The starting design is an antibody Fv, a heavy and a light variable domain, set against a response regulator receiver domain-containing protein from Actinomycetes. All structures and binding outcomes here are computed predictions, not measurements.

Target: MTLRILLADDQELVRTGLRTLCEREGDSTVIAEAADGHQAVALARAHRPEVVLMDLRLPGMDGITATRRILAEARDAIAPADS

Starting design: VH: QVQLQQSGADLVRPGASVKLSCTASGFSITDDFMHWVKQRPEQGLEWIGRILLRRGEIKYAPKFQDKATLTADTSSNTAYLQLSSLTSEDTAVYYCGRDSVLDSWGQGTTLTVSS VL: DIVMTQSQKLMSTSVGDRVSITCKASQIVVDLVAWYQQKPGQSPKPLIYLADIRYTGVPDRFTGSGSGTDFTLTINNVQSDDLADYFCLQSLKLPYTFGAGTKLELK

Here is the predicted structure of the unmutated complex.
């Protein structure tokens, strides 16, 4: 089963490197990338990733605030085993 | 309390350049997006571009790529919009705004380009 | 560029009414839509972000809804202070783009 990953980091090179690492073994797929915390929340709503790799220091909505909102919205549906 | 204070109204001639300022208080402009937006009565709101100083990243809307230059000065906590080769089409109110969803706006600067 | 269309340029209403202002994106913008209120001579005031989240201090009679391409700002129990222009914004893709606005006026 392939894990569905959302990457949230404001640096494109970091996201490219993380995508390469995540997809190397074929057991994980990066299904979306976010460059800020608002995008992270919106894309998590839309794609319901199993794992979110979240940079804590994002422009706009920071990674801590974005994580809290994503987790709160996930609890209303189901409590997944992710970040 | 977050505030964005913009420079005052300006009247300039065609062909000149102008530099508009936006001074922030209540947050550091280094750590968040600073945006510029143009408003004309019949054309609505147009996004010019944004700057993220922490990463040295500047992005422009394609139509403003050759018109606008965004800079900032961390010591004065001030963002700048420079407009070059001014024409009557540049007559507008210009706003600065912060973060990825423009949650705070400056009061606007009226620029008039008149021969 | 993503085009944000507000098909109603002008809406007439009465105090106490419920009005709905629509905004349609030319392609999917997920929930990265914000709404702003602007009165003559003033800068835009943020109302809603992420399609449905009110900013602190925005009255709960303002409600955002929609997803994907179709978004709505609903104002329940319209007050005279709500007579203004209303704009949507998409922030998924650069350049950011705004709707042309909907003016809400008194009958």

Numbering runs sequentially along each chain, without an antibody numbering scheme. The heavy chain lies over target loops bearing Asp10, Asp36, Arg57, Pro59 and Gly60, and its CDR-H3 reaches target His38. The light chain covers the helix from target His38 to Ala46 and extends to target Arg69. Each step alters the parent, the best design so far.

## Step 1: heavy 52, light 31

Heavy Leu52 rests on target Pro59, and light Asp31 forms a salt bridge with target Arg45. True or false: heavy leucine 52 to tyrosine with light aspartate 31 to glutamine weakens predicted binding.

Result: False, it strengthens, and this variant becomes the parent. Tyr52 keeps Pro59 and hydrogen-bonds to target Asp10, while Gln31 hydrogen-bonds to Arg45. Heavy Arg54 loses its Asp10 salt bridge. Tyrosine's longer reach may help, though neither substitution is tested alone.

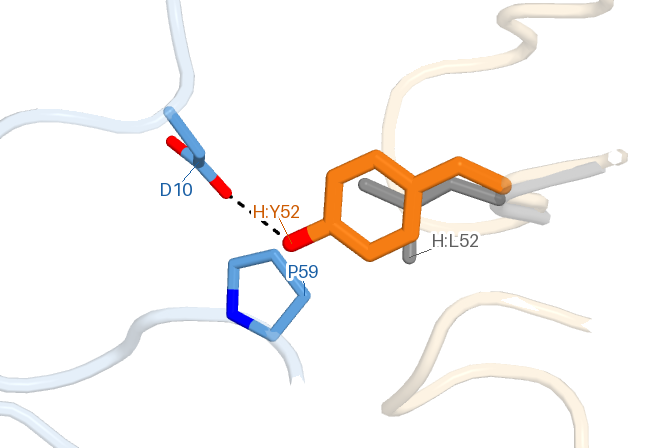
Heavy leucine 52 to tyrosine beside target Asp10 and Pro59, with the old side chain gray, the new one orange and target residues blue. Throughout, dashed lines are the polar contacts of just the one model drawn; the text goes by what most predictions agree on, which may be fewer bonds.

## Step 2: light 32 and 53

Light Leu32 lies against target His38, Gln39 and Ala42, and light Ile53 against target Arg69. Is predicted binding lower or higher after leucine 32 to tyrosine and isoleucine 53 to phenylalanine?

Result: Much lower, with no reliable placement on the target. The rings may be too bulky here.

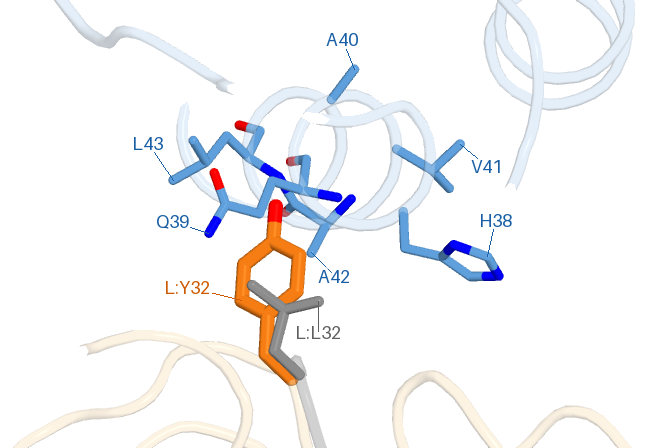
Light leucine 32 to tyrosine, overlaid on the parent's pose, near target His38 through Leu43.

## Step 3: heavy 100, light 91

Heavy Ser100 hydrogen-bonds to target Asp36 and His38, while light Ser91 grazes target Gln39. With heavy serine 100 to leucine and light serine 91 to asparagine, would the modelled grip loosen?

Result: Yes, greatly, and the docking becomes uncertain. Leucine lacks the hydroxyl that probably anchors CDR-H3.

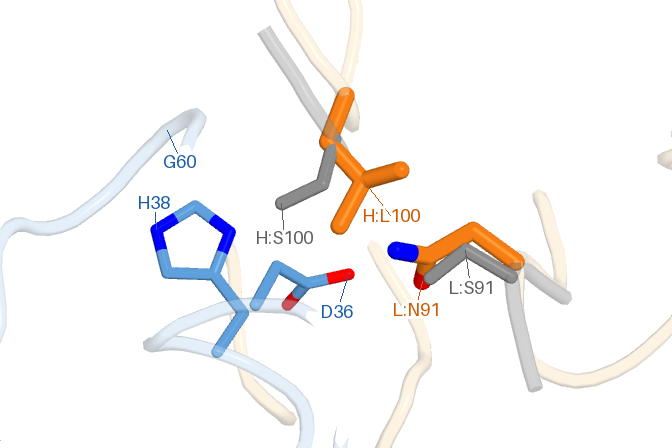
Heavy serine 100 to leucine and light serine 91 to asparagine, with target Asp36, His38 and Gly60.

## Step 4: heavy 100, light 32

Heavy Ser100 and light Leu32 both touch target His38. True or false: heavy serine 100 to leucine with light leucine 32 to glycine boosts predicted affinity.

Result: False; it falls sharply, and no dependable pose emerges. Glycine removes a side chain from the helix face, but Leu100, shared with step 3, could also be responsible.

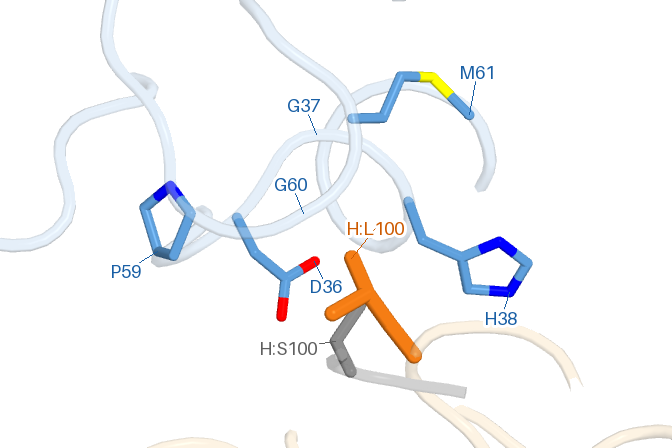
Heavy serine 100 to leucine among target Asp36, His38, Pro59 and Gly60.

## Step 5: heavy 54, light 91

Heavy Arg54 sits near the like charge of target Arg57, and light Ser91 skims target Gln39. What prediction would you anticipate for heavy arginine 54 to aspartate with light serine 91 to glycine?

Result: A steep decline, without a trustworthy pose. Offering Arg57 an opposite charge looks attractive, and the parent's contacts do not explain the loss.

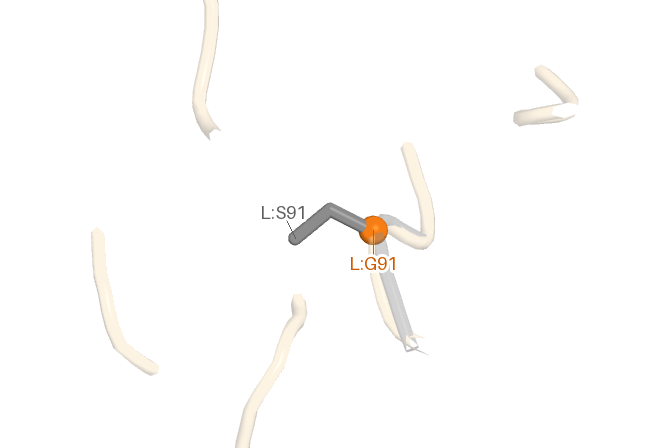
Light serine 91 to glycine, overlaid on the parent's pose, with no target residue close enough to draw.

## Step 6: heavy 99, light 50

Heavy Asp99 touches target Gly60. Light Leu50 covers target His38, Val41 and Ala42, with a backbone hydrogen bond to Arg45. True or false: heavy aspartate 99 to asparagine with light leucine 50 to aspartate weakens predicted binding.

Result: True. Asn99 keeps Gly60. Asp50 hydrogen-bonds to His38 but leaves Val41, Ala42 and Arg45, and heavy Ser100 loses its His38 bond. A carboxylate probably suits this nonpolar patch poorly.

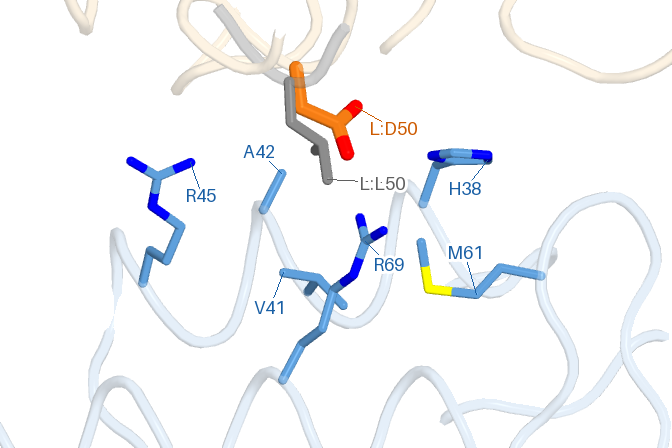
Light leucine 50 to aspartate near target His38, Val41, Ala42 and Arg45.

## Step 7: heavy 33, light 53

Heavy Phe33 lies on target Asp36 and Pro59, and light Ile53 on target Arg69. Is predicted binding lower or higher after heavy phenylalanine 33 to tyrosine and light isoleucine 53 to aspartate?

Result: Higher, and both substitutions carry forward. Tyr33 keeps the same partners, while Asp53 forms salt bridges with target Arg45 and Arg69. Charge pairing is a plausible reason, though tyrosine may contribute.

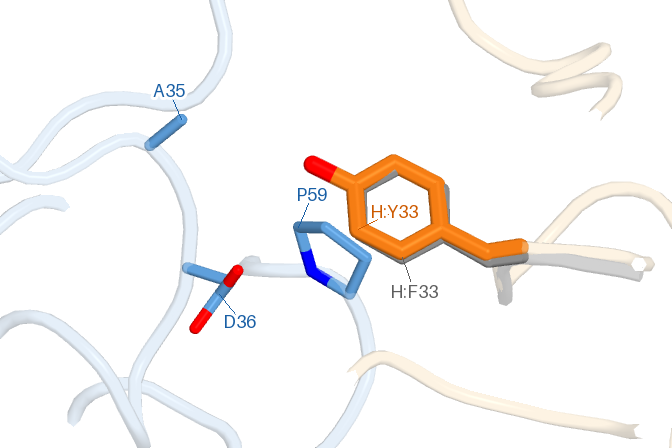
Heavy phenylalanine 33 to tyrosine beside target Ala35, Asp36 and Pro59.

## Step 8: heavy 32, light 53

Heavy Asp32 touches target Pro59 and hydrogen-bonds to the Gly60 backbone; light Asp53 pairs with target Arg45 and Arg69. With heavy aspartate 32 to isoleucine and light aspartate 53 to tyrosine, would the modelled grip loosen?

Result: No, it stays about the same, and the parent is kept. Ile32 rests on Gly60, whose backbone now bonds to that of heavy Asp31. Tyr53 lies against Arg69 and hydrogen-bonds to target Glu73. These contacts may offset the lost salt bridges.

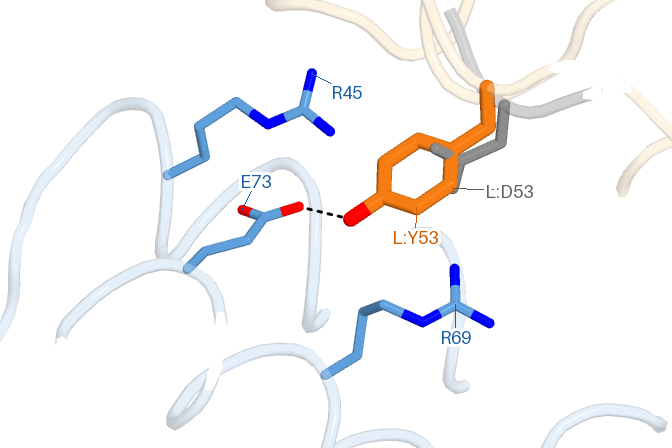
Light aspartate 53 to tyrosine with target Arg45, Arg69 and Glu73.

## Step 9: heavy 33, light 49

Heavy Tyr33 meets target Asp36 and Pro59, and the framework residue light Tyr49 meets target His38. True or false: heavy tyrosine 33 to methionine with light tyrosine 49 to leucine boosts predicted affinity.

Result: False; it drops a long way. Met33 retains only Pro59, and Leu49 makes no lasting contact. One or both rings probably supply a surface that aliphatic chains cannot match.

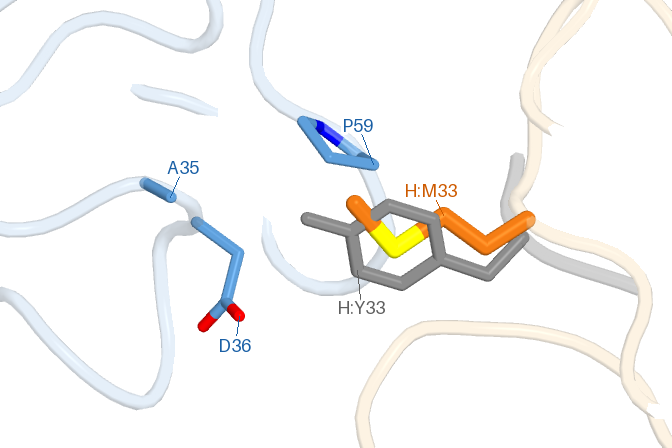
Heavy tyrosine 33 to methionine near target Ala35, Asp36 and Pro59.

## Step 10: heavy 52, light 50

Heavy Tyr52 touches target Pro59 and hydrogen-bonds to Asp10; light Leu50 sits on the target helix. What prediction would you anticipate for heavy tyrosine 52 to phenylalanine with light leucine 50 to phenylalanine?

Result: A large decline. Phe52 cannot make the hydrogen bond. Phe50 spreads to target Met61 and Arg69 but loses the backbone bond to Arg45, and light Tyr49 leaves target His38. The missing hydroxyl or crowding could be the cause.

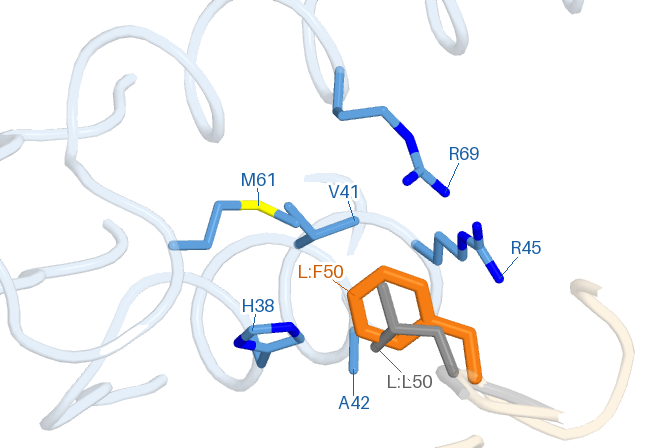
Light leucine 50 to phenylalanine among target His38, Val41, Arg45, Met61 and Arg69.

## Step 11: light 50 and 91

Light Leu50 covers target His38, Val41 and Ala42, and light Ser91 brushes target Gln39. True or false: leucine 50 to arginine with serine 91 to alanine weakens predicted binding.

Result: True, by a wide margin. Arg50 hydrogen-bonds to His38 as heavy Ser100 loses that bond, and it brings positive charge near target Arg45 and Arg69. Repulsion seems likely. Ala91 still only brushes Gln39.

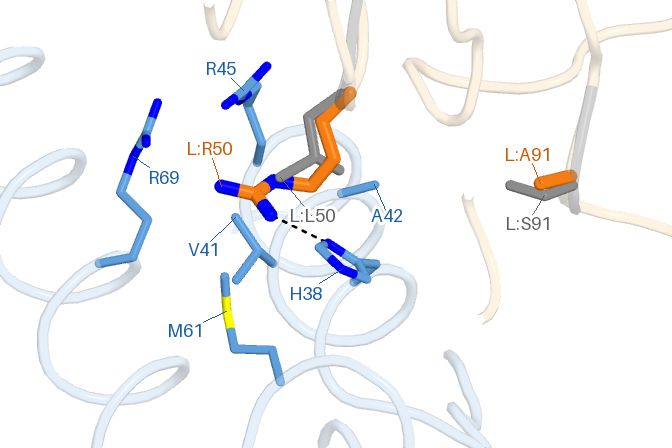
Light leucine 50 to arginine and serine 91 to alanine, with target His38, Arg45 and Arg69.

## Step 12: heavy 55, light 50

Heavy Arg55 touches target Gln11 and forms a salt bridge with Asp10; light Leu50 lies on the target helix. Is predicted binding lower or higher after heavy arginine 55 to lysine and light leucine 50 to methionine?

Result: Far lower. Lys55 keeps its partners, and Met50 keeps the helix packing but loses the backbone bond to target Arg45. Heavy Asp32 leaves target Pro59. These small shifts hardly explain so large a drop.

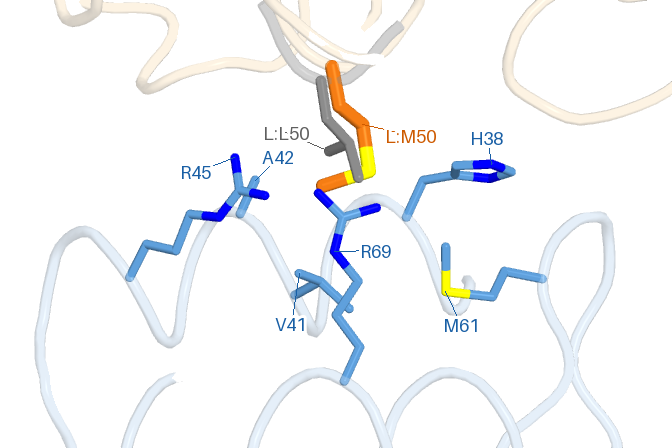
Light leucine 50 to methionine near target His38, Val41, Ala42 and Arg45.

## Step 13: heavy 54 and 101

Heavy Arg54 leans on target Arg57, and heavy Val101 on target His38. With arginine 54 to asparagine and valine 101 to serine, would the modelled grip loosen?

Result: Yes. Ser101 still meets His38, but Asn54 scarcely reaches Arg57, and heavy Tyr52 loses its bond to target Asp10. Arginine may help position CDR-H2.

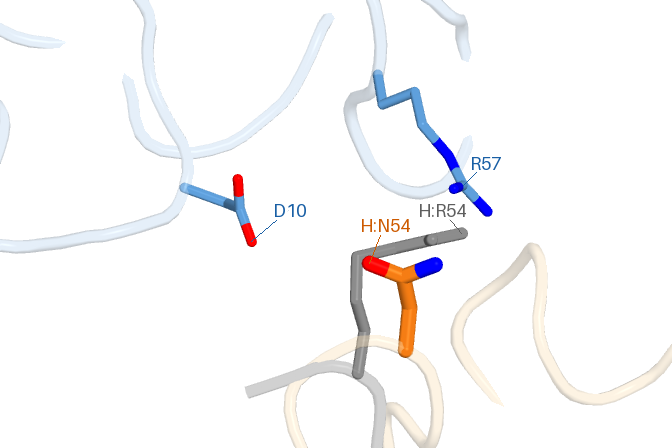
Heavy arginine 54 to asparagine with target Asp10 and Arg57.

## Step 14: heavy 33 and 54

Heavy Tyr33 covers target Asp36 and Pro59, while heavy Arg54 touches target Arg57. True or false: tyrosine 33 to alanine with arginine 54 to tyrosine boosts predicted affinity.

Result: False; it goes down. Tyr54 keeps Arg57, and heavy Arg55 gains a salt bridge with target Asp55. However, Ala33 hardly reaches Pro59, and heavy Tyr52 loses its bond to target Asp10. The losses apparently outweigh the gain.

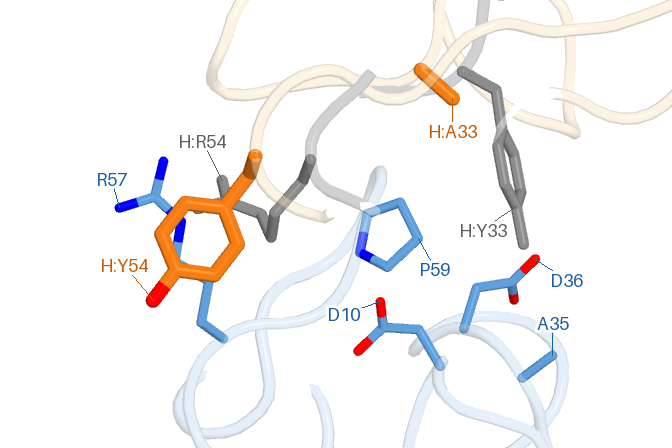
Heavy arginine 54 to tyrosine and tyrosine 33 to alanine, with target Asp10, Asp36, Arg57 and Pro59.

## Step 15: heavy 54, light 32

Heavy Arg54 adjoins target Arg57, and light Leu32 meets target His38, Gln39 and Ala42. What prediction would you anticipate for heavy arginine 54 to leucine with light leucine 32 to tyrosine?

Result: A severe decline, with no convincing placement. Tyr32 recurs from step 2, suggesting that it fits poorly, although Leu54 may add to the loss.

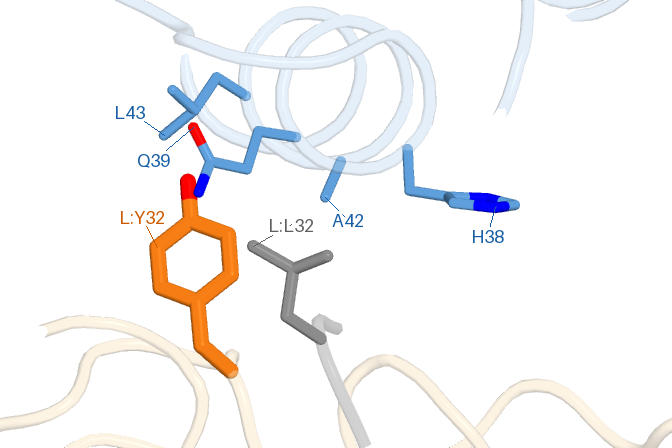
Light leucine 32 to tyrosine beside target His38, Gln39, Ala42 and Leu43.

## Step 16: heavy 99 and 101

Heavy Asp99 touches target Gly60, and heavy Val101 touches target His38. True or false: aspartate 99 to serine with valine 101 to serine weakens predicted binding.

Result: False; it barely shifts, and the parent stays. Ser99 only grazes His38 and Gly60. Ser101 gains a hydrogen bond to His38 as heavy Ser100 loses one, perhaps an even trade.

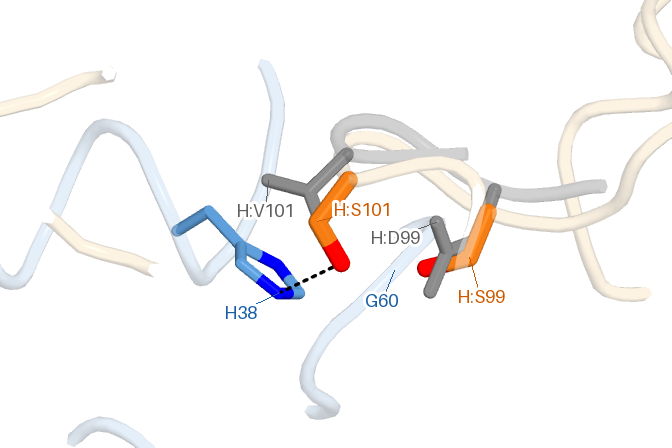
Heavy aspartate 99 to serine and valine 101 to serine, with target His38 and Gly60.

## Step 17: heavy 54, light 91

Heavy Arg54 rests on target Arg57, and light Ser91 just reaches target Gln39. Is predicted binding lower or higher after heavy arginine 54 to isoleucine and light serine 91 to arginine?

Result: Much lower. Ile54 keeps Arg57, Arg91 only skims target Asp36, His38 and Gln39, and heavy Asp32 leaves target Pro59. The contacts give no clear cause.

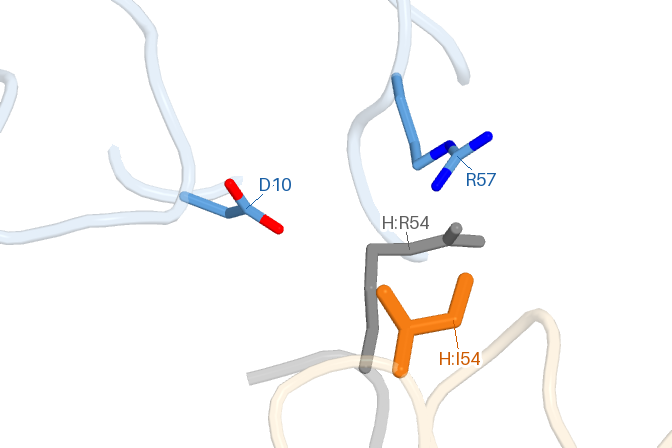
Heavy arginine 54 to isoleucine near target Asp10 and Arg57.

## Step 18: heavy 99 and 101

Heavy Asp99 lies against target Gly60, and heavy Val101 against target His38. With aspartate 99 to serine and valine 101 to isoleucine, would the modelled grip loosen?

Result: No, it tightens, and this variant becomes the parent. Ser99 again makes only glancing contact, while Ile101 presses on His38. Only position 101 differs from step 16, so isoleucine outdoes serine there, probably by covering more of the histidine ring.

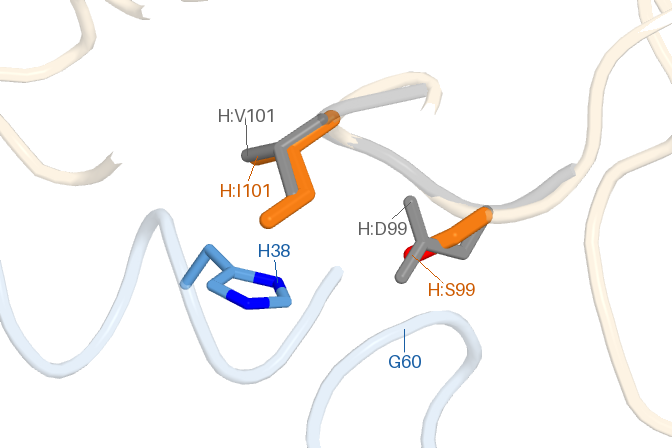
Heavy aspartate 99 to serine and valine 101 to isoleucine, with target His38 and Gly60.

## What this target wants

The best design comes from step 18 and carries heavy Tyr33, Tyr52, Ser99 and Ile101 with light Gln31 and Asp53. It is predicted to bind far better than the start, with a confidently modelled interface.

Final design: VH: QVQLQQSGADLVRPGASVKLSCTASGFSITDDYMHWVKQRPEQGLEWIGRIYLRRGEIKYAPKFQDKATLTADTSSNTAYLQLSSLTSEDTAVYYCGRSSILDSWGQGTTLTVSS VL: DIVMTQSQKLMSTSVGDRVSITCKASQIVVQLVAWYQQKPGQSPKPLIYLADDRYTGVPDRFTGSGSGTDFTLTINNVQSDDLADYFCLQSLKLPYTFGAGTKLELK

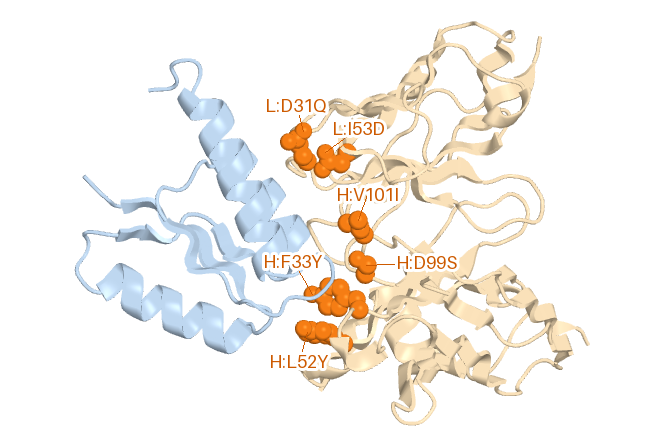
The final complex, target pale blue and binder pale orange, with side chains that differ from the start as orange spheres.

The predictions favor surrounding target His38 with a small hydrogen-bonding serine at heavy 100, isoleucine at heavy 101, tyrosine at light 49 and leucines at light 32 and 50. Near target Arg45 and Arg69, they favor acidic or polar partners: light Gln31, Asp52 and Asp53, with tyrosine at 53 a possible alternative. On the target loops, they favor tyrosines at heavy 33 and 52 over Pro59, with Tyr52 and heavy Arg55 both engaging Asp10.

Since substitutions come in pairs, blame is rarely certain. Still, the predictions argue against charge or extra bulk at light 50, tyrosine or glycine at light 32, and leucine at heavy 100. Every variant replacing heavy Arg54 or light Ser91 also fares worse, so neither a nearby like charge nor a faint contact marks a residue as safe to change.